# Interface mutations in a nanobody against a Desulfobacter cofactor biosynthesis protein

A loop tryptophan was the most distinctive residue of the binding site, which also presented several nonpolar side chains and a few charged ones. The target was a dinitrogenase iron-molybdenum cofactor biosynthesis domain-containing protein from Desulfobacter, possibly a single domain of it, and the binder was a nanobody (VHH). All structures and effects on binding were computed, not measured.

Target sequence: MKIAITTWGNRVSPVFDAAKTLLIADIENQSIHSKKYEVFEPHDIIALAALLNREKVKALVCGAISEPYATRLVENRIRMFAFVTGNAMDILNCLAMHHIIKPAFMMPGCTQLPEMPLP

Starting nanobody: QLQLQESGPGLVKPSETLSLTCTVSGGSIDLSISLYGWIRQPPGKGLEWIGHIGYGERTEYEPSLENRVTISVDTSKNQFSLKLSSVTAADTAVYYCARFSPREREMHRGQGTLVTVSS

Predicted complex (target, then binder):
């Protein structure tokens, strides 16, 4: 399955609204098969949705996100896991191995554990 | 209703320190469940994350700014602040304070305040 992460260097971007880079990775058989980086503009949600659909991305992982952006992502049928923190590759490995984002990767105060469906 | 209001000088001389305060109303600062931070938008450019402060007063800063930025909290005044030292014209931007609430999956952002760095 393909996962997209908004990135800031090697970390999940702390704020989606200010993100500029998207890591798209293919995870399968408990490993990362491929990855690539794309530049994007958060306010251009239509272009982001088109990119994610073309790449067949299952979900978007990001940090904090304001309500206007979150609403527009939902309206464009983008599944997202927000308020995630930490090293992007560590999160991908966790998803490949465990099919969840462990609590260690959630910002403080978040009690929900996001779960990714298996193909 | 939670509100965030930026305050501070609109004009700062080069090489001096930009200092802003965010006053929180309609709720209390609680670093055990929320993060508080700053974002800016230079003229004609996208949003840039500056940094935030969270649990245990732990800070994270944008790496290119790390040596010049300090974010702190004064819970007795229900305020948090930004200090950015050694400013240049490149630091001219609209500055927004923000509260990230992972449990509620919300991010609140202030209205913004323009800070111009000029002689």
């Amino acid at each position: 399955m393909k996962i997209a992460i908004t990135t800031w260097g090697n970390r999940v971007s702390p704020v989606f609204d200010a993100a500029k880079t998207l890591l798209i990775a293919d995870i399968e058989n408990q490993s990362i098969h491929s990855k690539k980086y794309e530049v994007f503009e958060p306010h251009d949600i239509i272009a982001l949705a088109a990119l994610l659909n073309r790449e067949k991305v299952k979900a978007l992982v990001c940090g904090a996100i304001s309500e206007p952006y979150a609403t527009r992502l939902v309206e464009n049928r983008i599944r997202m896991f927000a308020f995630v923190t930490g090293n992007a590759m560590d999160i991908l490995n966790c998803l490949a191995m465990h099919h969840i984002i462990k609590p260690a990767f959630m910002m403080p105060g978040c009690t929900q554990l996001p779960e990714m469906p298996l193909p | 209703q939670l509100q965030l209001q930026e305050s501070g000088p609109g004009l700062v001389k080069p090489s001096e320190t930009l200092s802003l305060t965010c006053t929180v109303s309609g709720g209390s600062i609680d670093l055990s469940i929320s993060l508080y931070g700053w974002i800016r938008q230079p003229p004609g450019k996208g949003l840039e994350w500056i940094g935030h402060i969270g649990y245990g007063e732990r800070t994270e800063y944008e790496p290119s700014l790390e040596n010049r930025v300090t974010i702190s909290v004064d819970t007795s005044k229900n305020q948090f602040s930004l200090k950015l030292s050694s400013v240049t014209a490149a630091d001219t931007a609209v500055y927004y304070c923000a509260r990230f609430s992972p449990r509620e999956r919300e991010m609140h952002r202030g209205q913004g305040t323009l800070v111009t760095v000029s002689s």

Residues were numbered sequentially along each chain, without an antibody scheme. In the starting model, nanobody framework residue W49 lay against target W8, P14 and V15, while CDR3 reached target V15, A64, S66 and F83, among others. Each round mutated only the nanobody, beginning from the baseline, the best design up to that point.

## 1. S32I/L35E

In CDR1, S32 had no stable target contact and L35 rested on target M107. Predicted affinity was essentially unchanged, and the mutations were not kept. I32 only grazed target G109, and E35 target M107 and P108, suggesting that the leucine contact had contributed little.

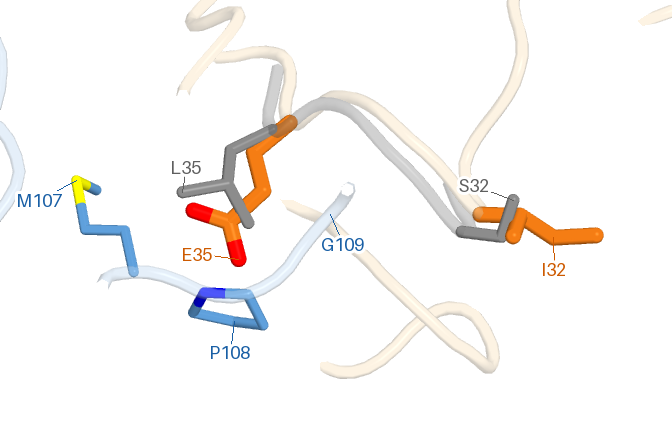
S32I/L35E near target M107, P108 and G109, with old side chains in gray, new ones in orange and target residues in blue. These views use one predicted model apiece and draw its polar contacts as dashes; some don't hold up in repeat predictions, and the text doesn't count them.

## 2. R103V/R105Y

Two CDR3 arginines were replaced: R103, which skimmed target G109, C110 and T111, and R105, which lay against target F83. Predicted affinity fell, and the baseline stood. The complex could not be modelled reliably, so the cause remained uncertain, although losing the arginine's long side chain over F83 was one possibility.

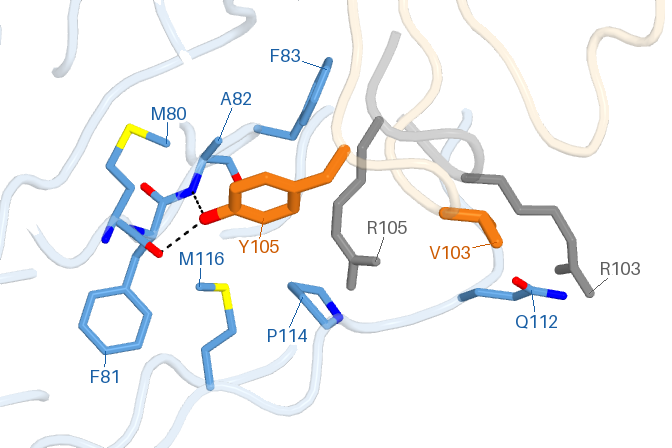
R103V/R105Y with target residues including F81, A82 and F83.

## 3. P102F/R105I

In CDR3, P102 contacted target F83, M107, P108 and C110, and R105 also met F83. The pair lowered predicted affinity and was discarded. No dependable binding geometry emerged to show which mutation was responsible.

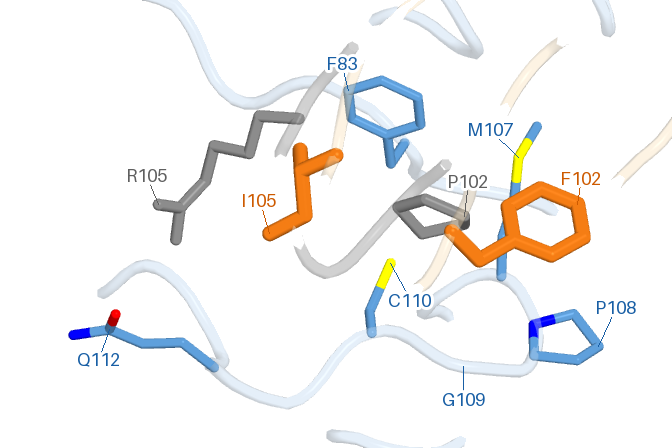
P102F/R105I with target residues including F83, M107, P108 and C110.

## 4. Y61F/M107L

Y61 in CDR2 lightly touched target W8, while the nanobody's M107 in CDR3 sat against target V15 and S66. Predicted affinity rose, and both mutations entered the baseline.

F61 remained marginal, whereas L107 kept the methionine's partners and added target A64. Elsewhere, nanobody H52 gained target P14 and nanobody P102 lost target C110. Branched leucine may have suited this small, largely nonpolar patch, but the round did not separate the two mutations.

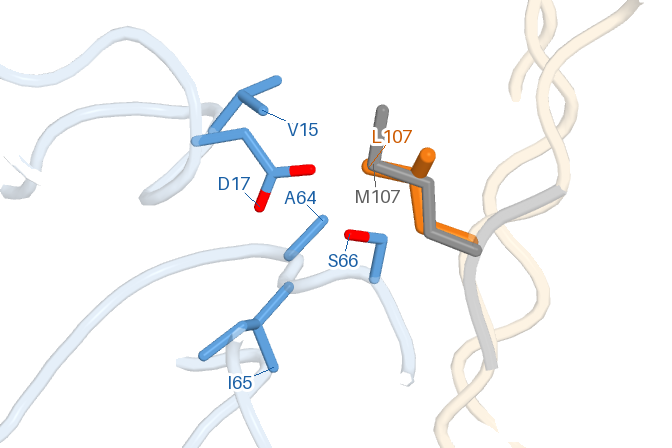
M107L beside target V15, D17, A64, I65 and S66.

## 5. F100I

The ring of F100 in CDR3 lay against target V15 and A64. With isoleucine, predicted affinity rose sharply, and this design became the baseline. I100 retained both contacts and also reached target F83. Its compact, β-branched side chain probably fitted among these nonpolar residues better than a flat ring did.

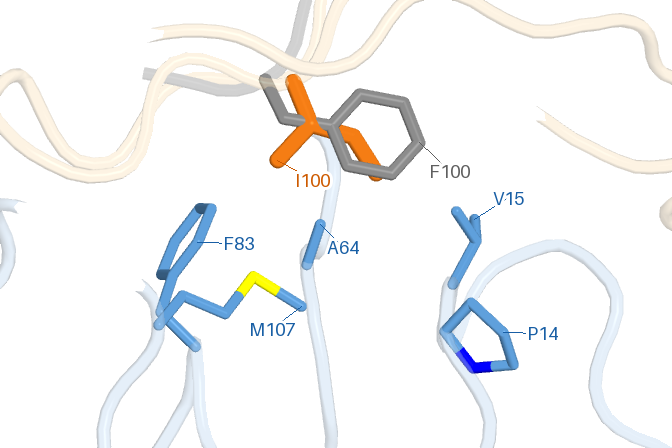
F100I among target P14, V15, A64, F83 and M107.

## 6. P102V

In the new baseline, P102 rested on target M107. Valine brought a fall in predicted affinity and was not retained. V102 contacted target M107, P108, G109 and C110, and nanobody R105 gained a hydrogen bond to the backbone of target A82. These added contacts did not explain the decline.

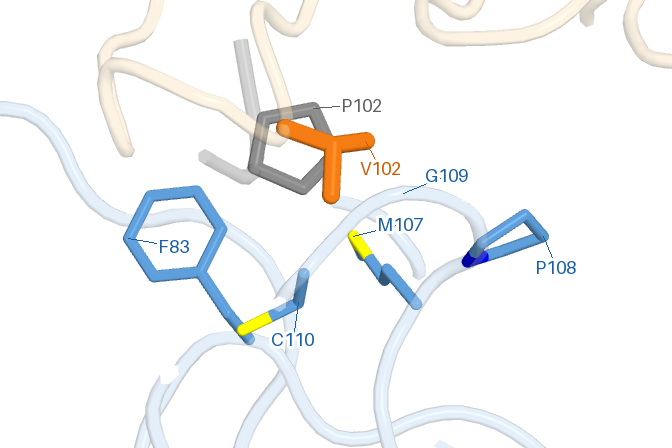
P102V with target F83 and the M107–C110 segment.

## 7. I100L

I100, which bridged target V15, A64 and F83, was exchanged for its isomer. Predicted affinity fell steeply, so isoleucine stayed. L100 kept target A64 and reached target M107 but lost V15 and F83. Because size and hydrophobicity hardly differed, the position of the branch was the likely deciding feature.

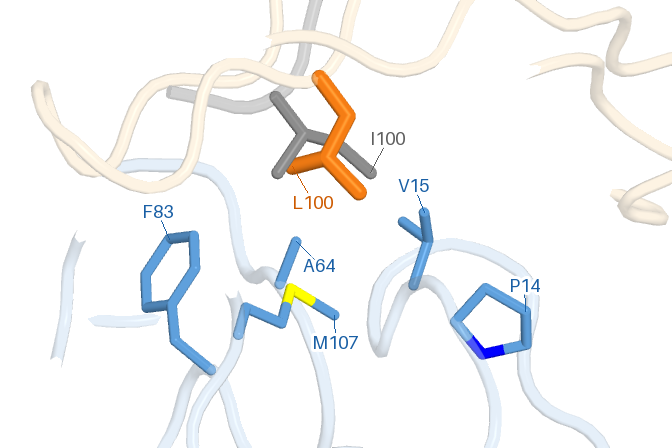
I100L among target P14, V15, A64, F83 and M107.

## 8. R103Y/R105Q

R103 brushed target G109 and C110, and R105 lay along target F83. The double mutation reduced predicted affinity and was dropped. Y103 settled against target G109 and Q105 still met F83, so the contacts offered no clear explanation. Removing two positive charges from CDR3 may have mattered.

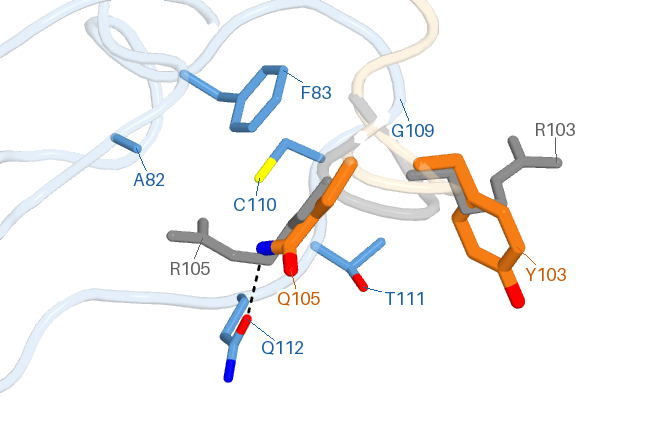
R103Y/R105Q with target A82, F83 and the G109–Q112 segment.

## 9. P102Y/L107N

P102 touched target M107, while L107 now covered target V15, I65 and S66. A large fall in predicted affinity followed, leaving the baseline in place. The new contacts could not be assigned with confidence. A polar amide would plausibly be costly beside valine and isoleucine, though neither mutation was tested alone.

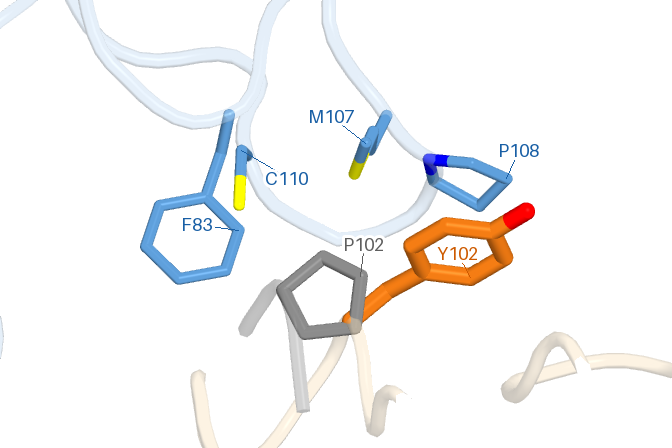
P102Y near target F83, M107, P108 and C110.

## 10. I100A

This mutation cut I100, the partner of target V15, A64 and F83, back to a methyl group. Predicted affinity fell, and I100 was kept. A100 made only a glancing contact with A64, presumably leaving the hydrophobic patch underfilled. The penalty was smaller than with leucine, suggesting that ill-fitting bulk cost more here than missing bulk.

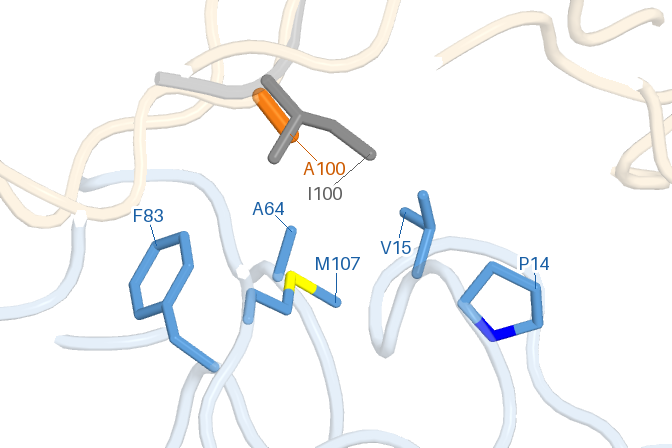
I100A among target P14, V15, A64, F83 and M107.

## 11. L107M

L107, lying on target V15, I65 and S66, was reverted to methionine. Predicted affinity held about level, and leucine remained in the baseline. The methionine contacted target A64 and S66. Either hydrophobic side chain apparently served in this background, which argued for caution in crediting leucine alone for round 4.

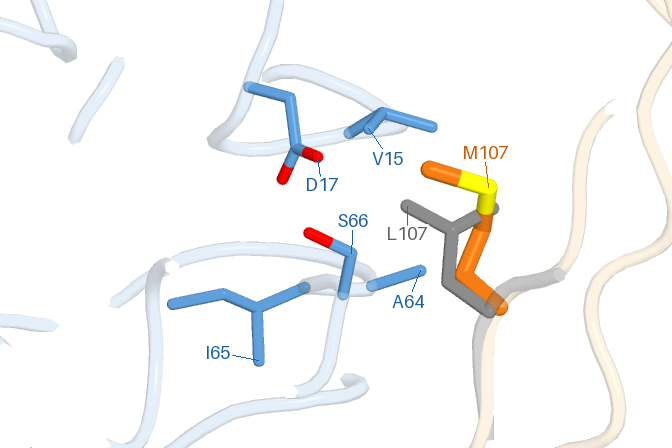
L107M beside target V15, D17, A64, I65 and S66.

## 12. R103H/E106V

Both CDR3 residues were peripheral, with R103 grazing target G109 and C110 and E106 grazing target F83. Predicted affinity dropped sharply, and neither mutation was kept.

H103 lay against target G109, and V106 stayed marginal. Nanobody W49 gained a backbone hydrogen bond to target W8, I100 gained target P14 and P102 gained target P108, while L107 lost target S66. These changes accounted poorly for so large a fall, which may instead have reflected altered loop charge or conformation.

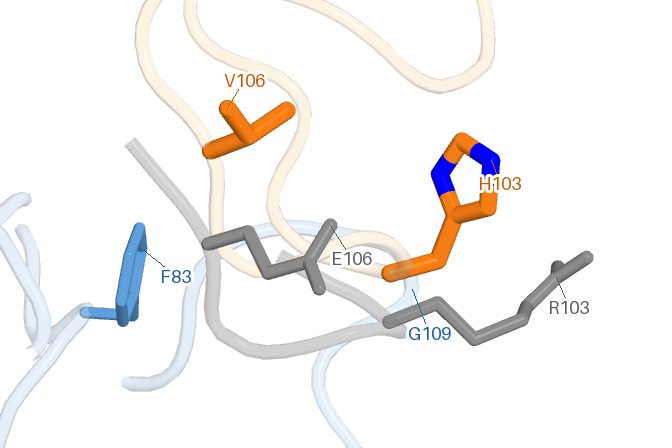
R103H/E106V with target F83 and G109.

## 13. P102Q/L107K

P102 rested on target M107, and L107 on target V15, I65 and S66. The result was a steep fall in predicted affinity, and the baseline was retained.

Q102 hydrogen-bonded to the backbones of target F83 and M107 and also contacted target M106. K107 formed a salt bridge with target D17 and met target A64 and S66, but not V15 or I65. The new polar bonds may not have repaid the cost of stripping water from these side chains and losing leucine's hydrophobic contacts.

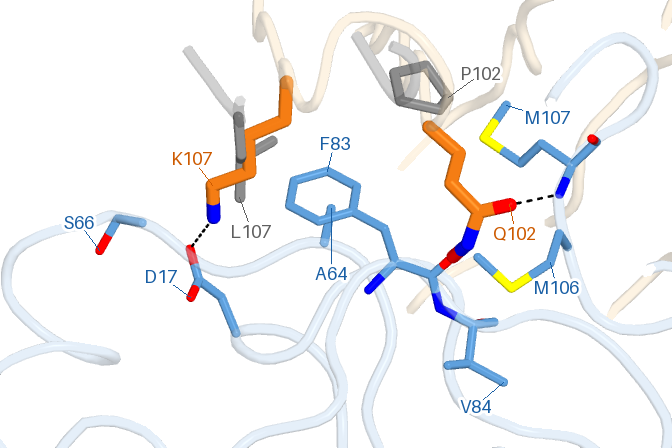
P102Q/L107K with target residues including D17, S66, F83 and M107.

## 14. R105A/L107N

R105 covered target F83, and L107 covered target V15, I65 and S66. Predicted affinity fell markedly, and the pair was set aside. The nanobody could not be placed reliably on the target. Both designs containing N107 had now fared badly, consistent with a nonpolar preference there, although truncating R105 could also have contributed.

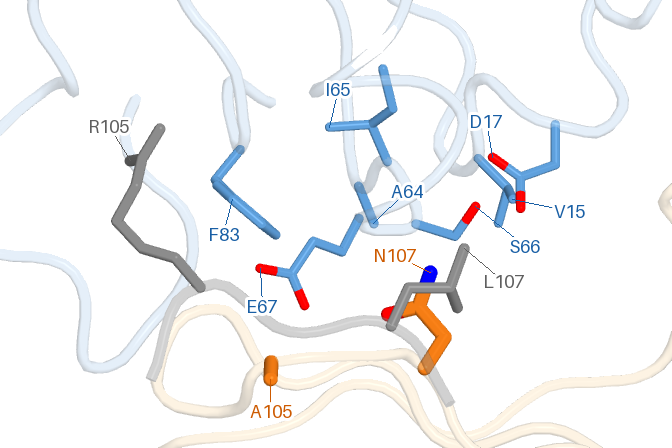
R105A/L107N with target residues including V15, I65, S66 and F83.

## 15. F61K/E106D

F61 in CDR2 only skimmed target W8, as E106 in CDR3 did target F83. There was no appreciable change in predicted affinity, and the baseline stood. K61 and D106 kept the same faint contacts. Position 61 seemed tolerant of very different chemistry, while aspartate preserved the negative charge at position 106.

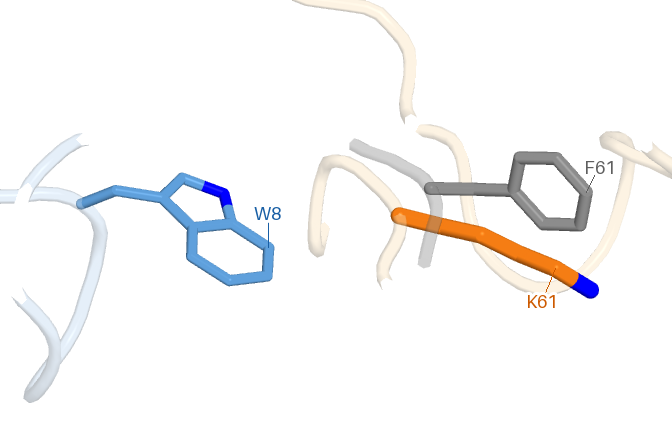
F61K beside target W8.

## 16. E60Y/I100F

E60 in CDR2 lay against target W8, and I100 against target V15, A64 and F83. Predicted affinity fell far below that of the baseline, which was kept. No trustworthy model of the complex resulted. Reversing round 5 probably explained much of the loss, leaving the effect of E60Y unresolved.

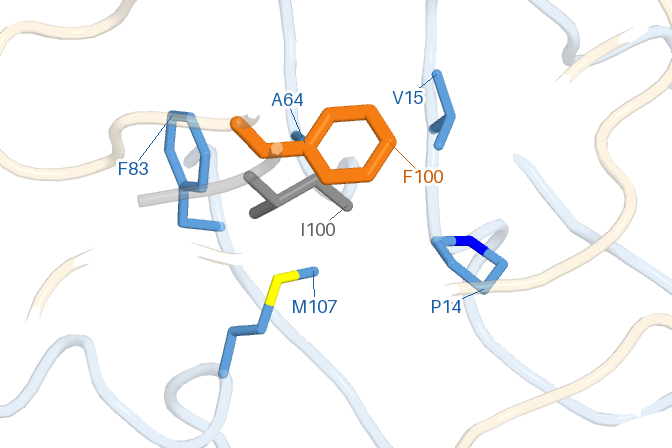
I100F among target P14, V15, A64, F83 and M107.

## 17. P102Y/R103K

P102 contacted target M107, while R103 brushed target G109 and C110. Predicted affinity rose, and both mutations were carried forward.

The nanobody shifted on the target. Y102 lay across target F83, V84 and T85, and K103 had no persistent contact. Nanobody H52 gained target W8, I100 gained target P14, and R105 hydrogen-bonded to the backbone of target A82. The broad tyrosine ring may have supported this arrangement, although its effect was not isolated from R103K. Its presence here also pointed to L107N as the likelier liability in round 9.

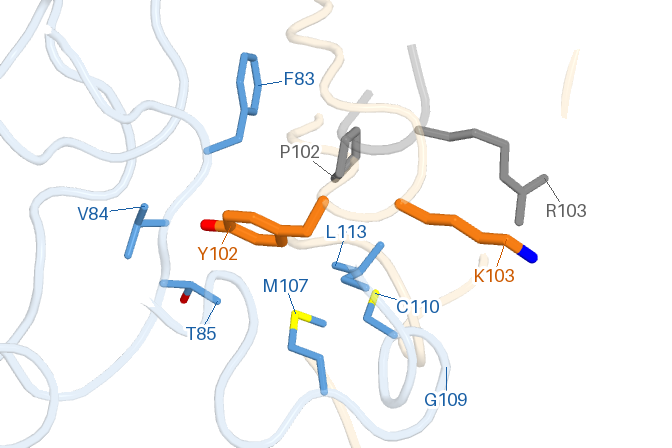
P102Y/R103K with target residues including F83, V84, T85 and M107.

## Final design and preferences of the site

The best design came from round 17 and carried Y61F/F100I/P102Y/R103K/M107L. Its predicted affinity was far above that of the starting nanobody, and its interface was modelled with confidence.

Final nanobody: QLQLQESGPGLVKPSETLSLTCTVSGGSIDLSISLYGWIRQPPGKGLEWIGHIGYGERTEFEPSLENRVTISVDTSKNQFSLKLSSVTAADTAVYYCARISYKERELHRGQGTLVTVSS

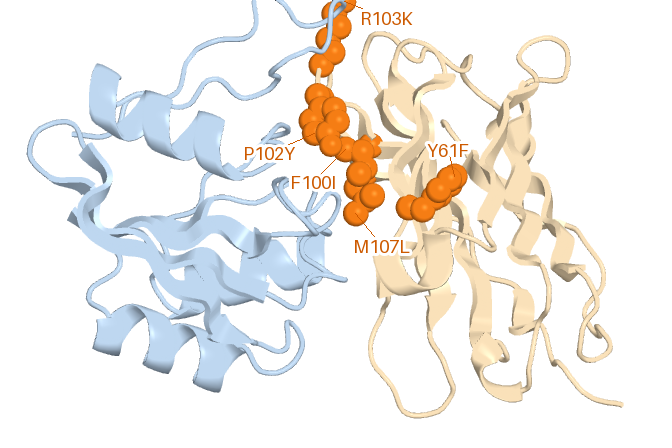
The final complex, with the target in pale blue, the nanobody in pale orange and side chains that differ from the start as orange spheres.

The predictions favored a closely fitted hydrophobic core in CDR3. The clearest preference was for isoleucine at position 100, against target P14, V15, A64 and F83. Position 107 accepted leucine or methionine near target A64 and S66. Tyrosine at 102, paired with lysine at 103, suited the target F83–T85 stretch. R105 lay on target F83 and bonded to the A82 backbone, and every design that replaced it lost predicted affinity, though always alongside a second mutation.

Outside CDR3, nonpolar L47 rested on target D17 and A18, and aromatic W49 on target W8, P14 and V15. Nanobody H52 and E60 engaged target R11 through a hydrogen bond and a salt bridge, respectively, and E62 hydrogen-bonded to target W8. None of these nanobody residues was tested individually.

The predictions disfavored phenylalanine, leucine or alanine at nanobody position 100 and valine at 102. On the less direct evidence of paired mutations, they also disfavored polar or charged side chains at 107 and loss of the acidic residue at 106. Overall, they favored matching the shape of the target's nonpolar patch over simply adding contacts or polar bonds.